# Nanobody design against ribosomal silencing factor RsfS

The target is ribosomal silencing factor RsfS from Bacteria candidate phyla.

Target sequence: MTTTRKTPPEGEELARLIALCLDEGKAEEVVALDLRGIAAMSDYFVIASGVTENHVRALCERIERDLAPRGAKPLHREGLETWNWVLLDYFDVVVHIFRRPVRRYYDLERLWGDAPALELGL

Starting nanobody, numbered sequentially along its chain: QVQLQESGGGLVQAGGSLRLSCAASGSISSNDPMGWYRQAPGKQREFVAISLFSLPFYAGSVKGRFTISRDNAKNTVYLQMNSLEPEDTAVYYCNVRRGGTQYWGQGTQVTVSA

Folding the sequences together gives this model.
């Protein structure tokens, strides 16, 4: 038996894995913000858009499916009643998945406008 | 348009408690982030706490001492401040983010004496 994957991903690694999952699921405008230098909440936000409610749902399911075998599961989920704005709380990474018009409406990126964005290469 | 009215500030001795309230006038959704910032004399405005959905987030300097809560039926956010220290002295501002716009209250003064 191999012992690989005994340590769940966290921090920047987790943020990048989530971003990759979102990109593979064809999420739009995937952004990861590094909050470590400017806020005392989570270390990273990962923000993305889905085209439809069903797409937002599929993106969330993809993240959870891909990360669970690696030992990473969300502590909290919000927004699953409408799929307009979903929050997945992975402790040091918080994922926000919006339907496109809802993201523009709330404009969360501007709340932490001083935060550097990770270079994701997507 | 949203207008915010803070209340509950005052003078308190170190170790004491205060509860701030912020009532919003106008239509806001339970999904519109609401929070608290503060500004001490000669310093920049700094983040204190925010409610994203039902999840509270806090600045490290106040975590464990302050609690944010929200009453969506009254469009009101609260900040319970315990174990106050002189370093908590500041004007406390309520904030709501709606439609890409930040709305700010006029602020309420909190003064913590030694």
């Amino acid at each position: 038996m191999t012992t690989t994957r005994k340590t769940p991903p966290e921090g920047e690694e987790l943020a990048r894995l989530i971003a990759l999952c979102l990109d593979e699921g064809k999420a739009e405008e995937v952004v990861a913000l590094d909050l470590r230098g400017i806020a005392a909440m989570s270390d990273y936000f990962v923000i993305a858009s889905g085209v439809t409610e069903n797409h937002v749902r599929a993106l969330c399911e993809r993240i959870e499916r891909d990360l669970a075998p690696r030992g990473a599961k969300p502590l909290h989920r919000e927004g699953l009643e409408t799929w307009n704005w979903v929050l997945l709380d992975y402790f040091d990474v918080v994922v926000h998945i919006f339907r496109r018009p809802v993201r523009r409406y709330y404009d969360l990126e501007r709340l932490w406008g001083d935060a550097p964005a990770l270079e994701l290469g997507l | 348009q949203v207008q915010l009215q803070e209340s509950g500030g005052g003078l308190v001795q170190a170790g004491g408690s205060l509860r701030l309230s912020c009532a919003a006038s106008g239509s806001i959704s339970s999904n519109d982030p609401m929070g608290w910032y503060r500004q001490a004399p000669g310093k920049q405005r700094e983040f204190v706490a925010i409610s994203l959905f039902s999840l509270p987030f806090y600045a490290g300097s106040v975590k464990g001492r302050f609690t944010i809560s929200r009453d969506n039926a009254k469009n009101t956010v609260y900040l319970q401040m315990n174990s106050l220290e002189p370093e908590d002295t500041a004007v406390y501002y309520c904030n709501v983010r709606r439609g890409g716009t930040q709305y700010w209250g006029q602020g309420t003064q909190v003064t913590v004496s030694a």

All structures and binding effects described here come from computation, not measurement.

## Across the three CDR loops

What happens when the nanobody's CDR1 takes the edit p.Ser29Gly? The candidate is predicted to strengthen binding and becomes the parent, the design on which further edits are made. Ser29 only grazes target Tyr106, and glycine makes no lasting contact. Elsewhere, binder Leu52 gains packing on target Phe45, while binder Arg97 loses a hydrogen bond to the Tyr106 backbone. Glycine's flexibility may let the loop settle differently.

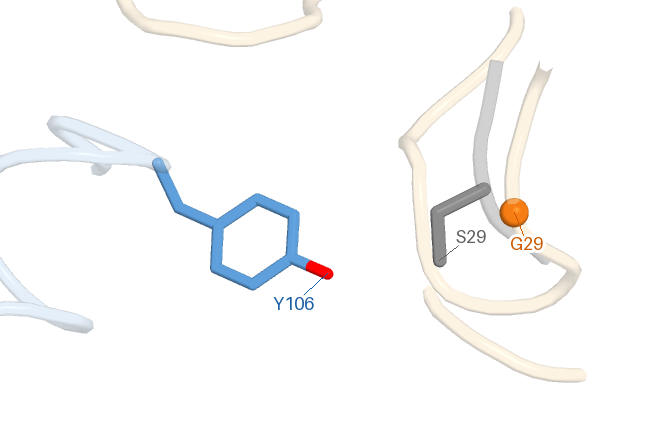
Binder edit p.Ser29Gly beside target Tyr106, with the old side chain in gray, the new one in orange and target residues in blue. These views use one predicted model apiece and draw its polar contacts as dashes; the description keeps to bonds found in a majority of the models.

How does p.Arg97Tyr in CDR3 compare? It ranks about level with the parent, which stays. Arginine and tyrosine both rest against target Leu111. Farther away, the backbone of binder Tyr58 trades a hydrogen bond with target Ala40 for one with Met41, and other packing shifts with no net benefit.

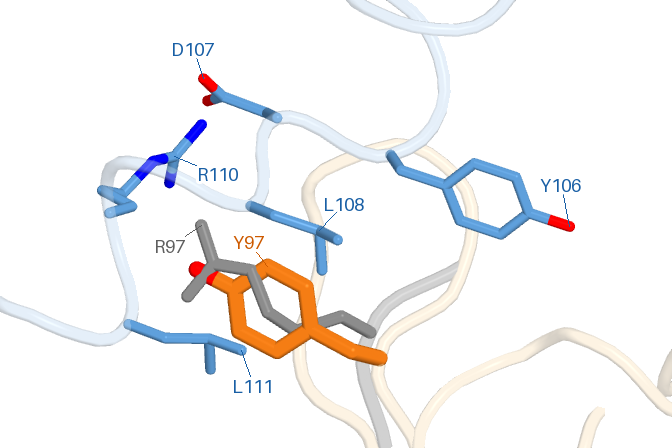
Binder edit p.Arg97Tyr with target Tyr106, Asp107, Leu108, Arg110 and Leu111.

What does p.Phe53Leu do in CDR2? It is favored by the calculation and is carried forward. Phenylalanine lies against target Glu78, Trp85 and Leu87, while leucine keeps Glu78 and Trp85. Binder Phe47 and Ile50 now meet target Met41, although packing on Phe45 is lost. A smaller hydrophobic side chain may seat the loop better on the target's strands.

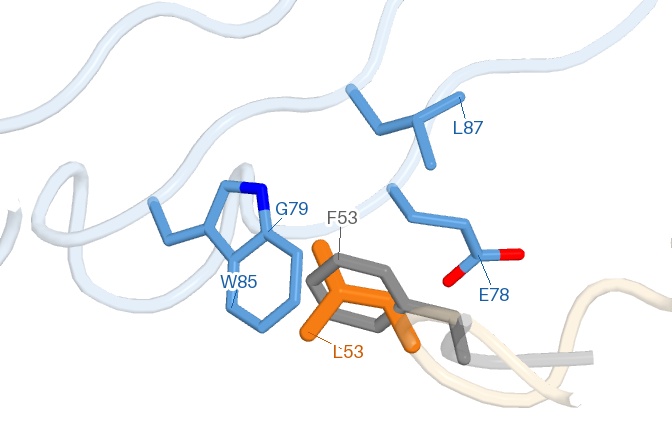
Binder edit p.Phe53Leu with target Glu78, Gly79, Trp85 and Leu87.

How does the CDR1 edit p.Asn31Tyr fare? This candidate is expected to be a weaker binder and is dropped. Both side chains pack on target Tyr106, so the ring finds no new partner. Binder Ile50 moves from target Met41 to Leu111 and Trp112, and binder Phe47 also leaves Met41, suggesting that the extra bulk shifts the fit.

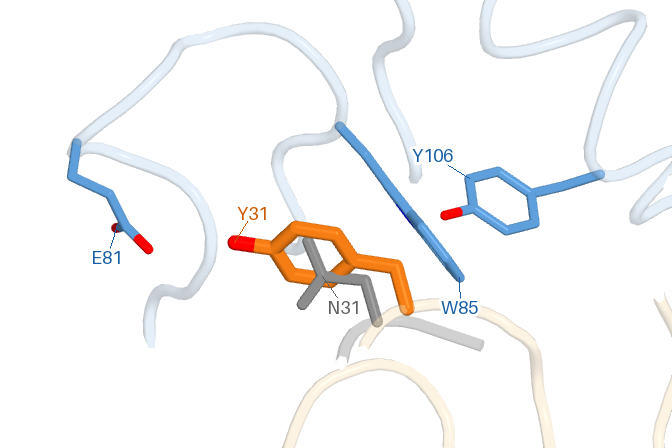
Binder edit p.Asn31Tyr with target Glu81, Trp85 and Tyr106.

What follows from p.Arg97Thr in CDR3? Predicted binding is essentially unchanged, and the parent stays. In this parent, Arg97 hydrogen-bonds to the backbone of target Asp107 and packs on Leu111, but also sits near the like-charged Arg110. Threonine only brushes target Tyr106 and Leu111. Relief from repulsion may offset the lost contacts.

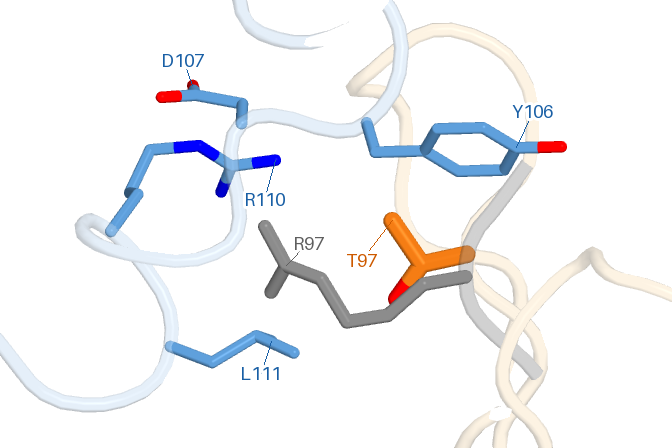
Binder edit p.Arg97Thr with target Tyr106, Asp107, Arg110 and Leu111.

And p.Arg97Tyr, now that the parent carries Leu53? This time it ranks higher and is kept. Tyrosine preserves the hydrogen bond to the target's Asp107 backbone and the packing on Leu111, adds packing on Asp107, and brings no positive charge near Arg110. Binder Asp32 and Arg98 also gain hydrogen bonds to target Tyr105, and binder Gln102 meets Leu111. The same edit made no difference earlier, so its value seems to depend on the rest of the binder.

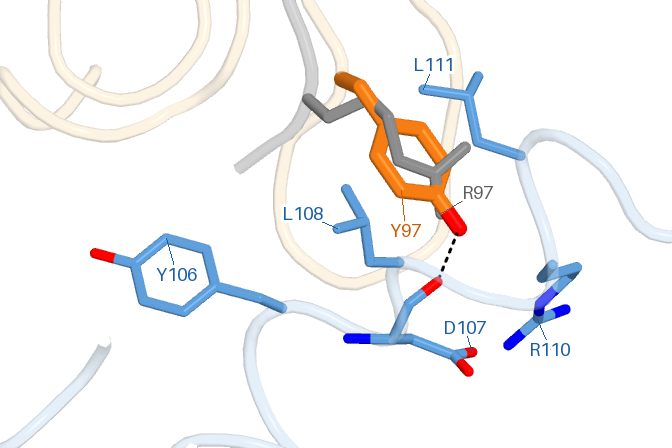
Binder edit p.Arg97Tyr with target Tyr106, Asp107, Leu108, Arg110 and Leu111.

## CDR2 and CDR3 side chains

What is the effect of p.Leu53Thr in CDR2? It is predicted to weaken binding greatly and is discarded. Threonine still touches target Trp85 but no longer packs on Glu78. Binder Ser54 gains a hydrogen bond to Glu78, while binder Asp32 loses its bond to target Tyr105. A short, polar side chain probably covers too little of this surface.

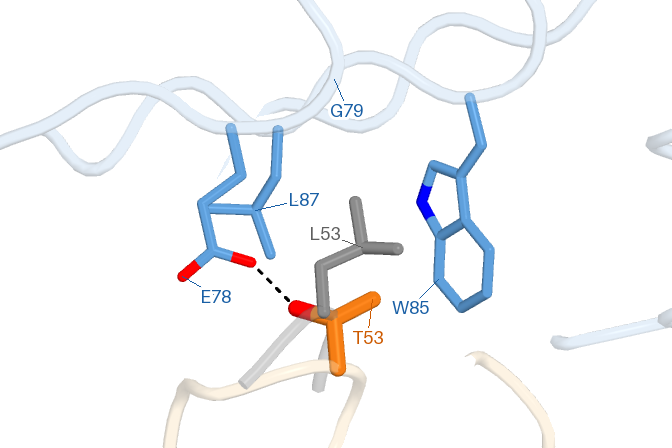
Binder edit p.Leu53Thr with target Glu78, Gly79, Trp85 and Leu87.

Where does p.Tyr97Ser in CDR3 rank? It comes out about even with the parent, so tyrosine stays. Serine gives up the hydrogen bond and packing at target Asp107 and only skims Tyr106 and Leu111. The backbone of binder Gly100 gains a hydrogen bond to target Arg110, which may compensate. The ring at position 97 thus appears dispensable.

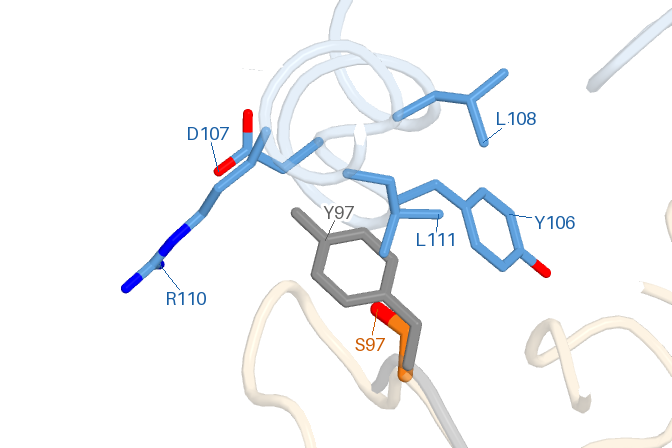
Binder edit p.Tyr97Ser with target Tyr106, Asp107, Leu108, Arg110 and Leu111.

Does p.Gln102Ser, farther along CDR3, make a difference? The calculation shows no clear preference, and the parent is retained. Glutamine leans on target Leu111, whereas serine hardly reaches it. Glutamine's packing there seems to contribute little.

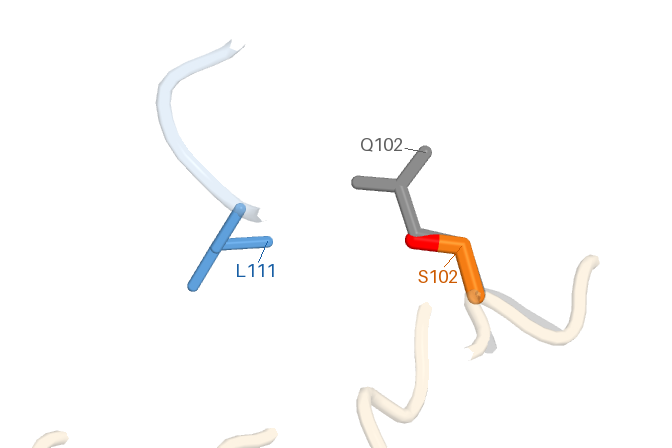
Binder edit p.Gln102Ser beside target Leu111.

What about p.Tyr58Asn in CDR2? The candidate is expected to bind about as well as the parent and is not adopted. Tyrosine has only glancing contact with target Ala40 and Met41. Asparagine packs on Met41, but binder Phe57 loses that contact, and binder Leu55 slides from target His76 and Glu78 to Asp89 and Val94. These exchanges appear to cancel.

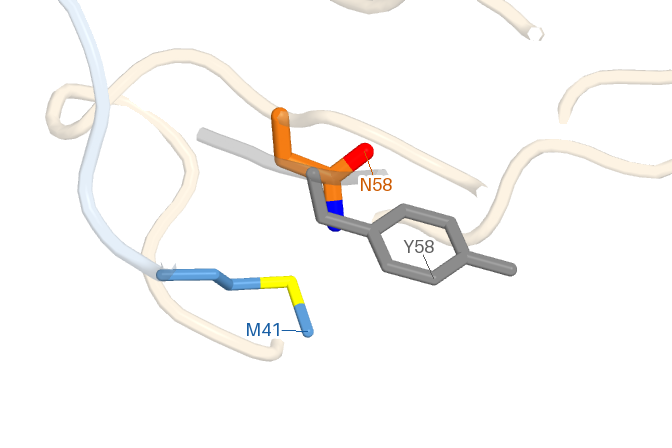
Binder edit p.Tyr58Asn beside target Met41.

## Around target Tyr105 and Tyr106

How does the calculation treat p.Asp32Trp in CDR1? It is disfavored, so aspartate stays. Asp32 hydrogen-bonds to target Tyr105, whereas tryptophan packs on Tyr105 and Tyr106 without that bond. Binder Arg98 loses its own bond to Tyr105 too. A small polar partner seems to suit this tyrosine better than a large ring does.

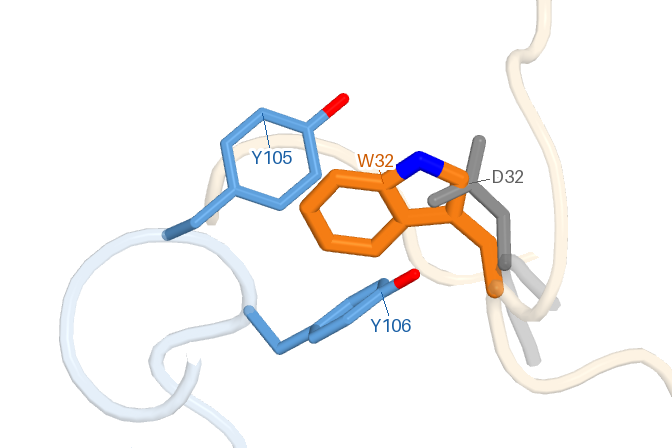
Binder edit p.Asp32Trp with target Tyr105 and Tyr106.

What comes of the neighboring edit p.Pro33Ala? The candidate ranks lower and is set aside. Proline lightly touches target Trp85, Tyr106 and Leu108, and alanine holds no stable contact. Binder Asp32 and Arg98 both lose their hydrogen bonds to target Tyr105. Proline restricts the backbone, so it may help by shaping CDR1 and positioning its neighbors.

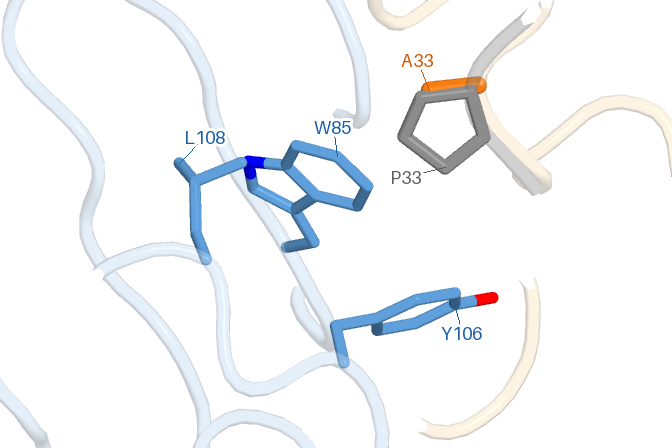
Binder edit p.Pro33Ala with target Trp85, Tyr106 and Leu108.

What does p.Gly100Ile do in CDR3? This candidate is expected to be a much weaker binder and is rejected. Glycine sits in faint contact with target Tyr105, Tyr106, Asp107 and Arg110. Isoleucine packs on Asp107 and Arg110, but binder Tyr97 loses its hold on Asp107, and binder Arg98 its bond to Tyr105. A branched hydrophobic group probably crowds this charged spot or distorts the turn.

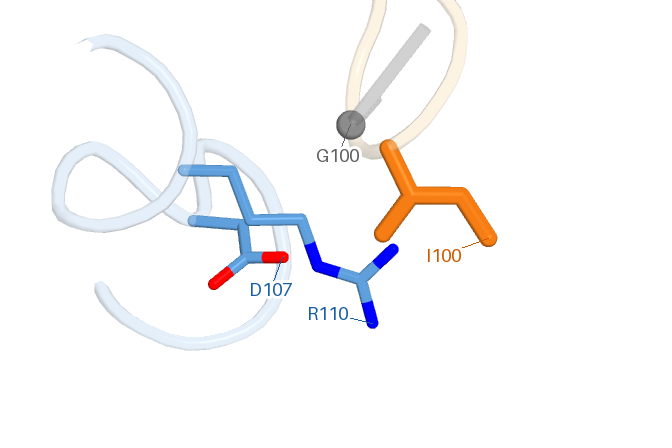
Binder edit p.Gly100Ile with target Asp107 and Arg110.

How does p.Arg98Gly in the same loop turn out? It is predicted to weaken binding, and the parent stands. Arginine's hydrogen bond to target Tyr105 gives way to a faint touch, although binder Gly99 and Gly100 gain backbone hydrogen bonds with that residue. The lost bond is an incomplete explanation, since it also vanishes with Ser97 at no clear cost. A third consecutive glycine may leave the loop too flexible.

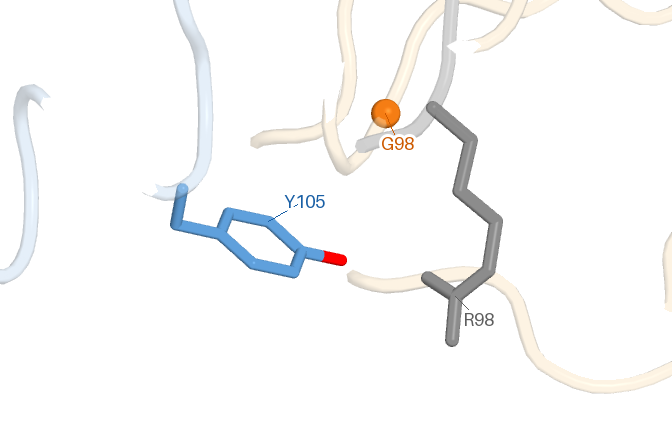
Binder edit p.Arg98Gly beside target Tyr105.

## The target's Leu111 loop and its strands

What does p.Gln102His change in CDR3? The candidate is expected to be a stronger binder and becomes the parent. Histidine keeps the packing on target Leu111 and adds a hydrogen bond to its backbone. Binder Asp32, Pro33 and Phe47 gain packing on target Tyr105, Tyr106 and Trp112, respectively, while binder Arg98 loses its bond to Tyr105. As serine and glutamine rank alike, the gain plausibly comes from a ring that can both pack and hydrogen-bond.

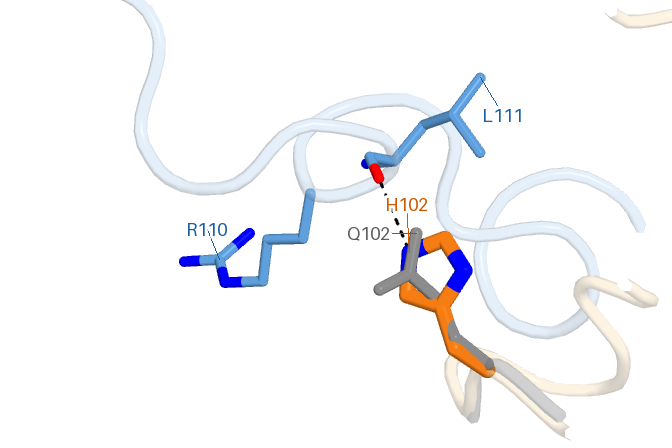
Binder edit p.Gln102His with target Arg110 and Leu111.

Back in CDR2, how does p.Leu53Pro compare? It ranks far lower and is discarded. Like threonine, proline keeps target Trp85 but loses Glu78, and it may also strain the loop. New contacts from binder Phe57 and Tyr58 to the target's loop from Ala40 to Ser42 do not make up the difference.

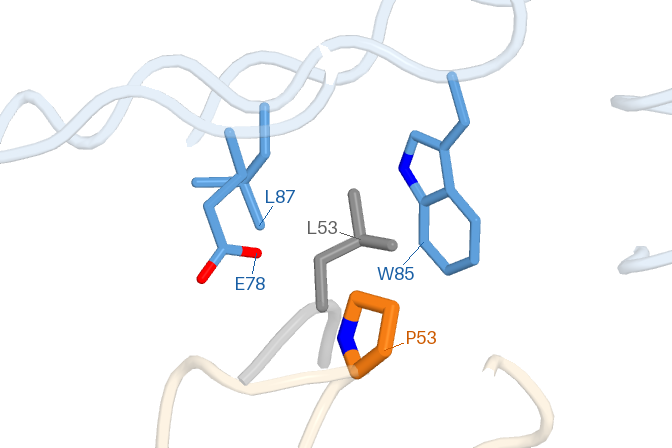
Binder edit p.Leu53Pro with target Glu78, Trp85 and Leu87.

What results from p.Tyr58Val in CDR2? The ranking is about the same, so Tyr58 remains. Where tyrosine grazes target Ala40 and Met41, valine packs on Met41 and forms a backbone hydrogen bond with it. Binder Leu55 exchanges target His76 for Val94. As with asparagine, closer contact at this position brings no predicted gain.

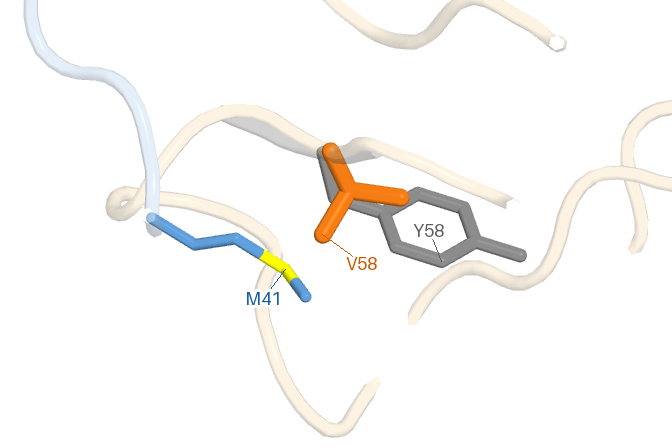
Binder edit p.Tyr58Val beside target Met41.

What happens when p.Leu53Phe restores the original CDR2 residue? It is disfavored by the calculation, and leucine stays. Phenylalanine adds target Gly79 and Leu87 to leucine's partners, Glu78 and Trp85. CDR3 also gains contacts, while binder Asp32 loses packing on target Tyr105. The contacts do not readily explain the result, but leucine outranks phenylalanine in both backgrounds tested.

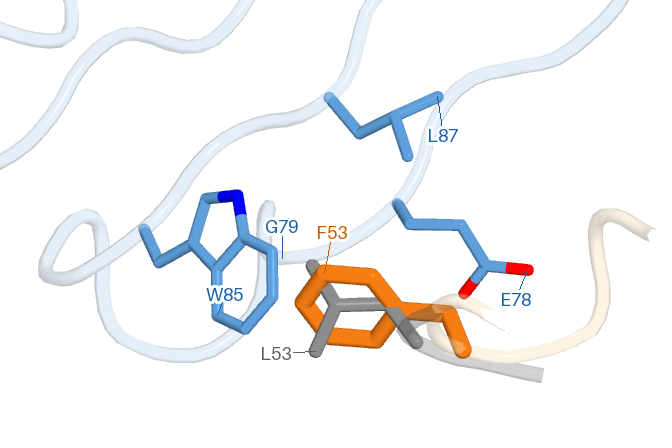
Binder edit p.Leu53Phe with target Glu78, Gly79, Trp85 and Leu87.

## The whole interface

The best design carries p.Ser29Gly, p.Phe53Leu, p.Arg97Tyr and p.Gln102His. It ranks far higher than the starting nanobody, and its interface is predicted with confidence.

Final sequence: QVQLQESGGGLVQAGGSLRLSCAASGSIGSNDPMGWYRQAPGKQREFVAISLLSLPFYAGSVKGRFTISRDNAKNTVYLQMNSLEPEDTAVYYCNVYRGGTHYWGQGTQVTVSA

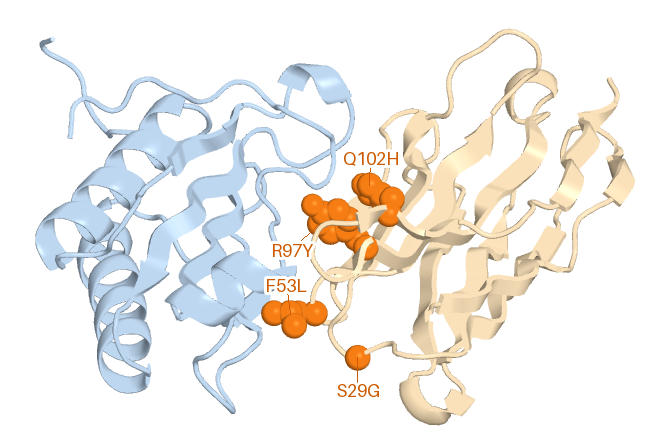
The final complex, with the target in pale blue, the binder in pale orange and the side chains that differ from the start as orange spheres.

Against the target's strands, the predictions favor a hydrophobic CDR2. Binder Leu52, Leu53, Leu55 and Phe57 together cover target Met41, Phe45, His76, Glu78, Trp85, Leu87 and Val94. Position 53 does best with leucine, which spans Glu78 and Trp85. Phenylalanine ranks lower there, and threonine and proline far lower. Position 58 tolerates varied side chains.

Around target Tyr105 and Tyr106, the predictions favor keeping binder Asn31, the hydrogen-bonding Asp32 and the rigid Pro33, with glycine at nearby position 29. Large aromatic residues at 31 or 32 are disfavored.

Along the target's loop from Asp107 to Trp112, the favored residues combine packing with hydrogen bonding: binder His102 at Leu111, Tyr97 at Asp107 and, though never edited, framework Tyr37 at Trp112. Binder Phe47 and Ile50 add hydrophobic cover. Position 97 is fairly permissive, with serine ranking about as well as tyrosine. The predictions favor retaining Arg98 over glycine and, especially, keeping the bulk of isoleucine out of position 100.